# Redesigning a minibinder against molybdenum cofactor cytidylyltransferase

The target was molybdenum cofactor cytidylyltransferase from Enterobacterales.

Target sequence: MKQIDCIITAAGLSSRMGQWKMMLPWQGGTILDASIKNALQFCSRIILVTGFRGEALRQRYGGHPQITLVHNAEYQQGLFSSVRAGARRVTSEHCFITHGDLPCLHPAIFRTLWPLRDAGAILPQYQGTPGHPILVASAHLQRLLRQSHAASVRKLLLSDRHRFLEMNYPEIIFDIDTPADFIRLGEKQASRSG

Starting binder: MRRRIVFSLRLPRDFRNARVRVFTMPLDDEELFVVALTERNGDPPSERIFQSTDPEQLAQAMRRFLKRQGIDDARLLDFILRALDRLRRR

Structure prediction before any mutation:
């Protein structure tokens, strides 16, 4: 019954998709539903950071006992501001950071990262390509975010104590950004879904 | 069960005393093979971890990584492969 927070950002505009990708239909729900469901198979609480069209997400998720909604009014400043907003609500000793557009992060991925937790950050990679979720000591994350001048959360974490984890899970780098990605998502899951 | 074996090699010049550790740790009902490479020539220092429940896949990942880095150090790769083989056999 260990408390494990996962920050999921869902604040962006989806410009390259032509429509709001968080609500694209997937497996009887949405892309974001899948991202949340996967994380909750390991994590005890989701800190869901909203921005663009946040009211719609509040209506969909506001009643869920394991989801804490955080509105980021500064979402247009980018992912860094959204992670900062979510991090303020973290209460677990370690937390995961991921995004709502990674619907294939099955629980074995979280389970593989978890035993390696330390006082810093663990950044997963697939064949050298950076992926998610990132695992980080919450105090470490919160301290670094107070410094607030890095170009990205990743660059901020790399500026201090960190480790890379090479994982043989291509799912950690498969985000849905274009219609072609959504087609590939259907192909990856079709045989398992029936 | 409680015995922890760690094979370690320090790299003198290519990684400015970088350290390679090879060991196992539990993952559910399986054993996870781990290669941890610590590079000390940066500030902050960084560690890169490779892992698999299949030591052959881990060996292949290490070959690919060393090739990408331009590291042609037969002693390092041989050390890693021998350590993985010894861990697998116990």
């Amino acid at each position: 019954m260990k408390q494990i927070d996962c920050i999921i950002t869902a604040a962006g505009l989806s410009s390259r998709m032509g429509q709001w990708k968080m609500m694209l239909p997937w497996q009887g729900g949405t892309i974001l539903d899948a991202s949340i469901k996967n994380a909750l198979q390991f994590c005890s609480r989701i800190i869901l950071v909203t921005g663009f069209r946040g009211e719609a997400l509040r209506q969909r998720y506001g009643g869920h006992p394991q989801i804490t909604l955080v509105h980021n009014a500064e979402y247009q400043q980018g992912l860094f501001s959204s992670v900062r907003a979510g991090a303020r609500r973290v209460t677990s000793e370690h937390c995961f950071i991921t995004h709502g557009d990674l619907p294939c992060l099955h629980p074995a991925i979280f389970r593989t990262l978890w035993p390696l937790r330390d006082a810093g950050a663990i950044l997963p990679q697939y064949q050298g390509t950076p992926g998610h979720p990132i695992l980080v000591a919450s105090a470490h994350l919160q301290r670094l975010l107070r410094q607030s001048h890095a170009a990205s959360v990743r660059k901020l974490l790399l500026s201090d104590r960190h480790r890379f984890l090479e994982m043989n899970y291509p799912e950690i780098i498969f985000d849905i950004d274009t219609p072609a990605d959504f087609i590939r998502l259907g192909e990856k899951q079709a045989s398992r879904s029936g | 069960m409680r015995r922890r074996i760690v094979f370690s090699l320090r790299l003198p010049r290519d990684f400015r005393n970088a350290r390679v550790r090879v060991f196992t740790m539990p993952l559910d009902d399986e054993e996870l093979f781990v290669v941890a490479l610590t590079e000390r020539n940066g500030d902050p220092p960084s560690e890169r971890i490779f892992q698999s429940t299949d030591p052959e896949q881990l060996a292949q990942a290490m070959r690919r990584f060393l090739k990408r880095q331009g590291i042609d150090d037969a002693r390092l790769l041989d050390f890693i492969l021998r350590a993985l083989d010894r861990l697998r056999r116990r």

All structures and effects on binding described here came from structure prediction, so they are presumably reasonable estimates but were never measured.

## Round 1: R48Y

Arg48, in the binder's fourth strand, lay against the target's Phe164, hydrogen-bonded to its Gln125 and formed a salt bridge with its Glu166. Swapping it for tyrosine was expected to help binding greatly, and the variant became the running best.

Tyr48 kept only the Phe164 contact. Nearby, the binder's Ser46 gained a hydrogen bond to the target's His162 and a contact with Phe164, while the binder's Asp28 and Gln51 lost their links to the target's Arg111 and Thr112, respectively. An aromatic ring probably covered Phe164 better than a flexible arginine, outweighing the lost polar bonds.

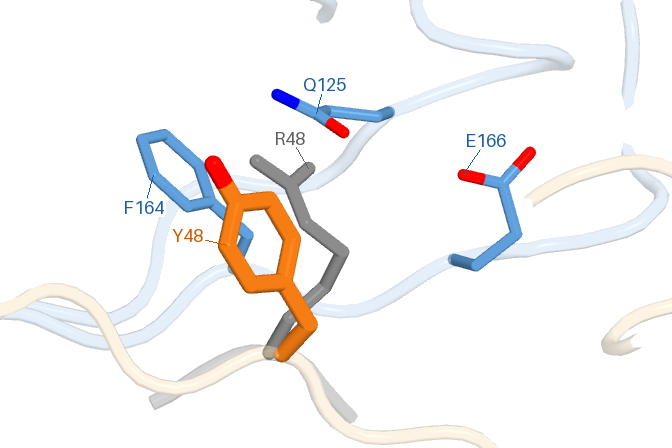
R48Y is shown beside the target's Gln125, Phe164 and Glu166, with the old side chain gray, the new one orange and target residues blue. Each close-up shows one of several predicted models, with close polar atoms joined by dashes; the text counts only contacts that most of the models share.

## Round 2: E47R

The binder's Glu47, also in the fourth strand, rested against the target's Arg163, formed a salt bridge with it and made a backbone hydrogen bond to Phe164. Arginine here was expected to hurt badly.

The variant could not be placed reliably on the target. The likely cause was charge reversal, which turned an attraction to Arg163 into repulsion.

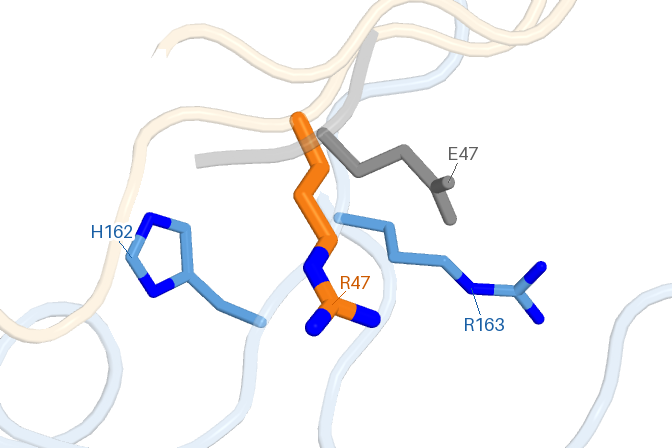
E47R is laid onto the earlier pose beside the target's His162 and Arg163.

## Round 3: Y48N

The binder's Tyr48, which leaned on the target's Phe164, was replaced by asparagine. This was expected to hurt considerably.

Asn48 still touched Phe164 and restored the hydrogen bond to Gln125. However, the binder's Ser46 lost its His162 hydrogen bond and Phe164 contact, and the binder's Arg68 lost a salt bridge with Glu166. A small amide was apparently a poor substitute for a broad ring, even with an extra hydrogen bond.

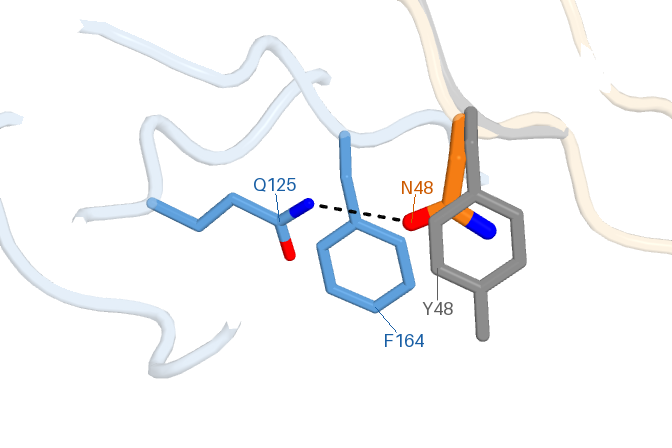
Y48N is shown with the target's Gln125 and Phe164.

## Round 4: R68K

From the binder's first helix, Arg68 touched the target's Gln127 and paired with its Glu166. A swap to lysine was expected to make little difference, and it was not kept.

Lys68 gave up the salt bridge but hydrogen-bonded to Thr129 and the backbone of Gln127. The binder's Arg64 also reached Gln127, while its Ile49 lost touch with the target's Arg163. These gains and losses seemed to cancel.

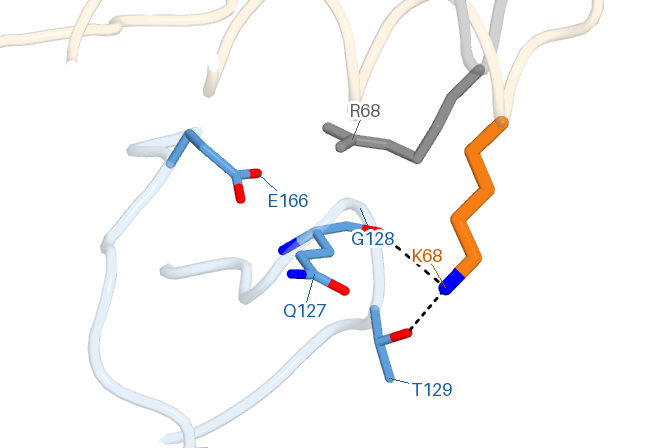
R68K is shown among the target's Gln127, Gly128, Thr129 and Glu166.

## Round 5: E47F and F50L

Two residues in the binder's fourth strand changed together. Glu47, the partner of the target's Arg163, became phenylalanine, and Phe50, which lay against the target's Glu166, became leucine. The pair was expected to hurt severely.

No dependable complex emerged. Losing the Arg163 salt bridge was a plausible cause, although the two swaps could not be judged separately.

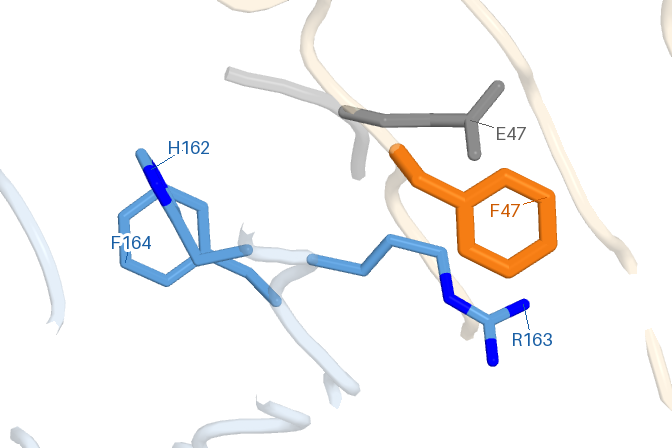
E47F is shown near the target's His162, Arg163 and Phe164.

## Round 6: M25R and S46G

Met25, in the binder's second strand, touched the target's Pro115, while the binder's Ser46 hydrogen-bonded to His162 and contacted both it and Phe164. Changing them to arginine and glycine, respectively, was expected to hurt a great deal.

The binder's position became uncertain. Arginine brought charge to a nonpolar patch, and glycine removed a hydroxyl and may have loosened the strand. Either could have been responsible.

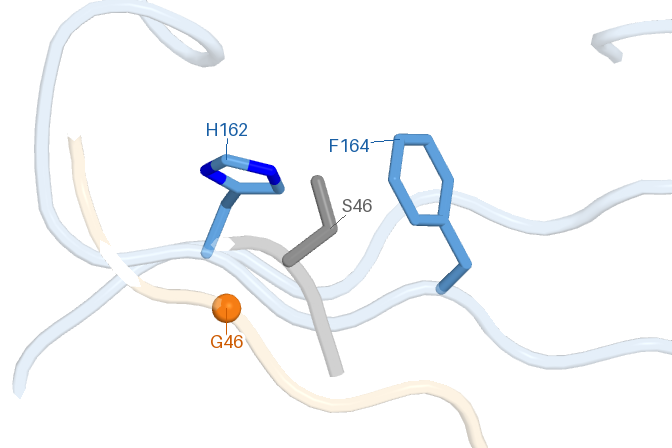
S46G is shown beside the target's His162 and Phe164.

## Round 7: F50Y and R68K

The binder's Phe50 and Arg68 both contacted the target's Glu166, with Arg68 also touching Gln127. They became tyrosine and lysine, a combination expected to hurt heavily.

The prediction gave no trustworthy arrangement. Because R68K alone had been about neutral, suspicion fell on the added hydroxyl at position 50, or on disturbing both neighbors of Glu166 at once.

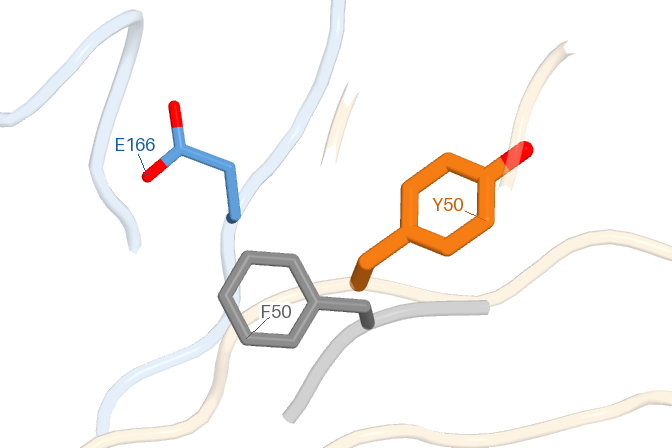
F50Y is laid onto the earlier pose next to the target's Glu166.

## Round 8: E47R and I49T

This round combined arginine in place of the binder's Glu47, the partner of Arg163, with threonine in place of its Ile49. That isoleucine packed against the target's Arg163 and Leu165 and made backbone hydrogen bonds to Phe164 and Glu166. Together, the swaps were expected to hurt greatly.

The binder had no well-defined placement. Threonine offered less nonpolar surface, but E47R had been very damaging alone, so the cost of I49T remained unknown.

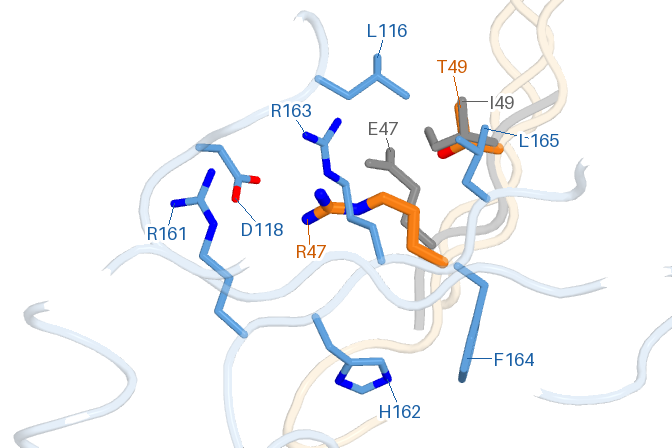
I49T and E47R are laid onto the earlier pose near the target's Leu116, Asp118 and Arg161 through Leu165.

## Round 9: S46F

The binder's Ser46, nestled against the target's His162 and Phe164, was enlarged to phenylalanine. The swap was expected to hurt substantially.

Phe46 touched His162 but lost the hydrogen bond to it and the contact with Phe164. The binder's Glu47 gained a backbone hydrogen bond to His162, evidently too little to compensate. The site appeared to suit a small hydroxyl better than a bulky ring.

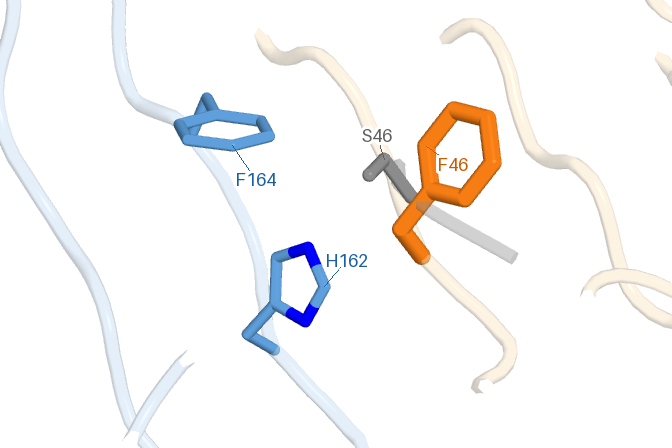
S46F is shown with the target's His162 and Phe164.

## Round 10: P45K

Pro45, in the loop leading into the binder's fourth strand, only grazed the target's His162. Lysine in its place was expected to hurt.

Lys45 reached the target's Asp160 and made a backbone hydrogen bond to His162, so the contacts did not explain the decline. Proline's rigidity may have helped hold the loop in shape.

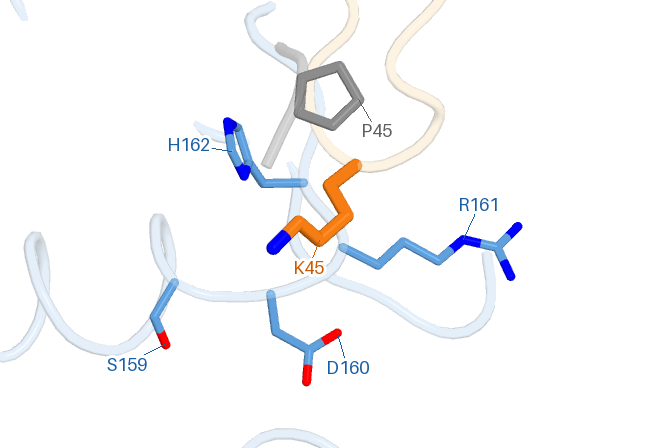
P45K is shown near the target's Ser159, Asp160, Arg161 and His162, with the old binder laid onto the new pose.

## Round 11: R4N and F50V

The binder's Arg4, a loop residue with no lasting target contact, became asparagine, and its Phe50, against the target's Glu166, became valine. This pair was expected to help, and both swaps joined R48Y in the running best.

Asn4 also made no steady contact, and Val50 still touched Glu166, leaving no obvious explanation at the interface. Valine's preference for strands might have contributed, but neither swap was tested alone.

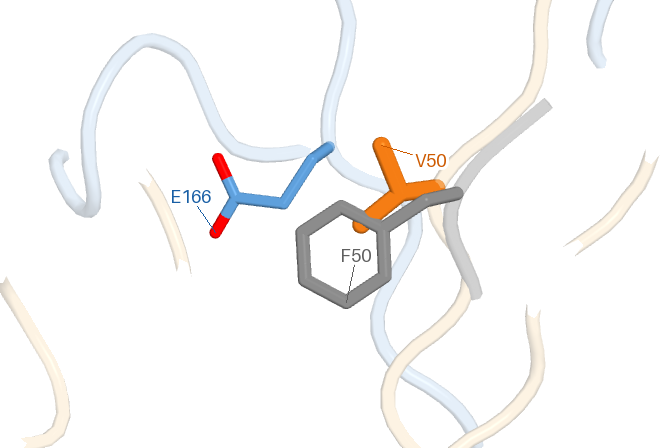
F50V is shown beside the target's Glu166.

## Round 12: Y48N

Asparagine again replaced the binder's Tyr48 against the target's Phe164, now in the design carrying Asn4 and Val50. It was expected to hurt sharply.

This time no reliable complex was predicted. A large decline in both backgrounds strengthened the inference that the ring at position 48 mattered.

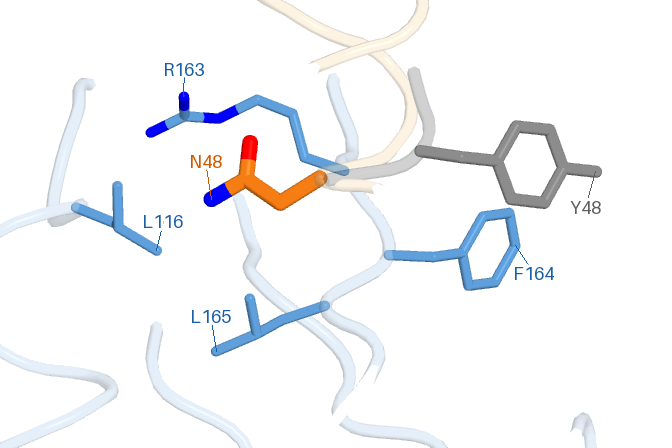
Y48N is laid onto the earlier pose near the target's Leu116, Arg163, Phe164 and Leu165.

## Round 13: M25I

In the running best, the binder's Met25 rested on the target's Pro115 and Leu116. Isoleucine was expected to help, and the swap was carried forward.

Ile25 only brushed those two residues, and the binder's Gln51 lost contact with the target's Leu165. Added contact therefore could not account for the gain. The branched side chain may instead have steadied the binder's second strand.

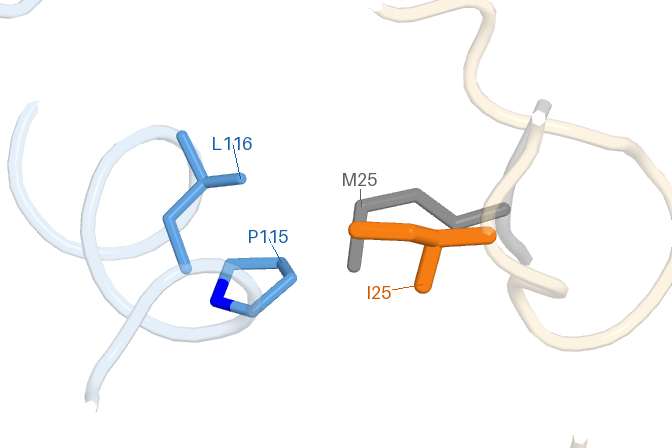
M25I is shown with the target's Pro115 and Leu116.

## Round 14: P44I and E47D

The binder's loop residue Pro44, which lay against the target's Leu158, Ser159 and Asp160, became isoleucine. Its Glu47, paired with Arg163, became aspartate. The expectation was that this would hurt badly.

The variant found no convincing position on the target. Aspartate kept the charge but perhaps lacked the reach, while isoleucine may have reshaped the loop. Their effects could not be separated.

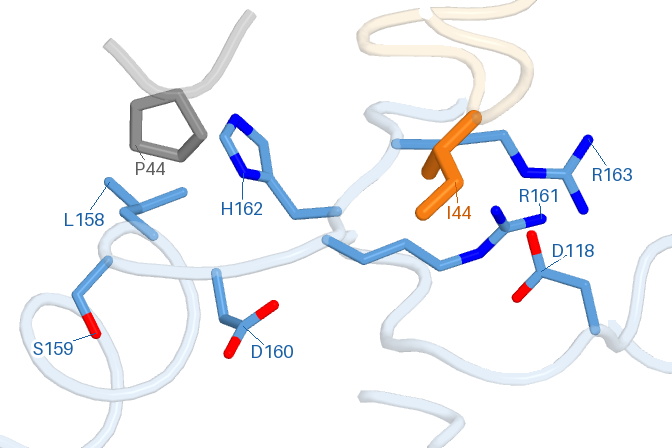
P44I is laid onto the earlier pose near the target's Asp118 and Leu158 through Arg163.

## Round 15: S46E

The binder's Ser46, hydrogen-bonded to the target's His162 and touching Phe164, was swapped for glutamate. This was expected to hurt greatly.

The modelled complex became unreliable. A longer, charged side chain probably could not reproduce serine's close fit, consistent with the result for phenylalanine.

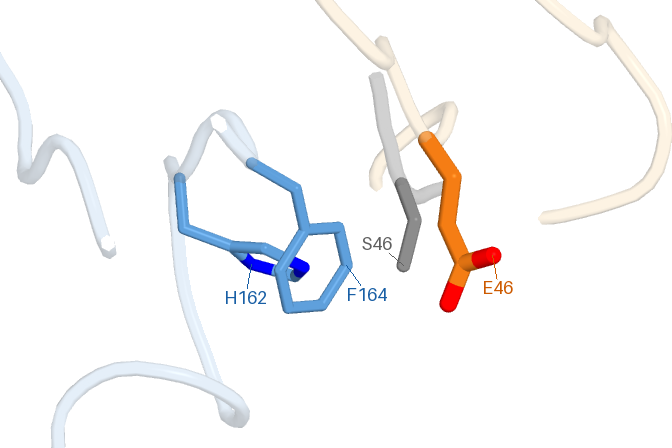
S46E is shown beside the target's His162 and Phe164.

## The resulting design

The best design overall came from round 13 and carried R4N, M25I, R48Y and F50V. Its interface was predicted with confidence, and it was expected to bind far better than the starting binder.

Final sequence: MRRNIVFSLRLPRDFRNARVRVFTIPLDDEELFVVALTERNGDPPSEYIVQSTDPEQLAQAMRRFLKRQGIDDARLLDFILRALDRLRRR

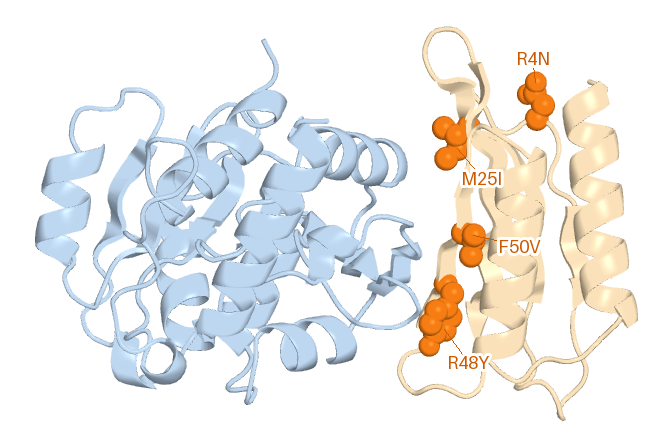
The whole final complex is shown with the target pale blue, the binder pale orange and side chains that differ from the start as orange spheres.

## What the predictions favored

The predictions favored a binder strand paired, backbone to backbone, with the target strand running from His162 to Glu166. Binder positions 46 to 49 carried this interface. They called for a small hydroxyl at 46 for His162, glutamate at 47 for Arg163 and an aromatic ring at 48 for Phe164. Nonpolar Ile49 packed against the target's Leu116, Arg163 and Leu165, although it was never varied alone.

Around this core, the binder's Pro44 met the target's Leu158 to Asp160, and its Leu27 and Leu32 covered Pro115. Proline was preferred to lysine at binder position 45, and isoleucine to methionine at 25. Position 50 accommodated valine, and either arginine or lysine served at 68.

The clearest things to avoid were a positive charge facing the target's Arg163, a bulky or acidic residue at binder position 46, and trading the ring at 48 for a small polar side chain. Extra hydrogen bonds alone did not reliably improve predicted binding.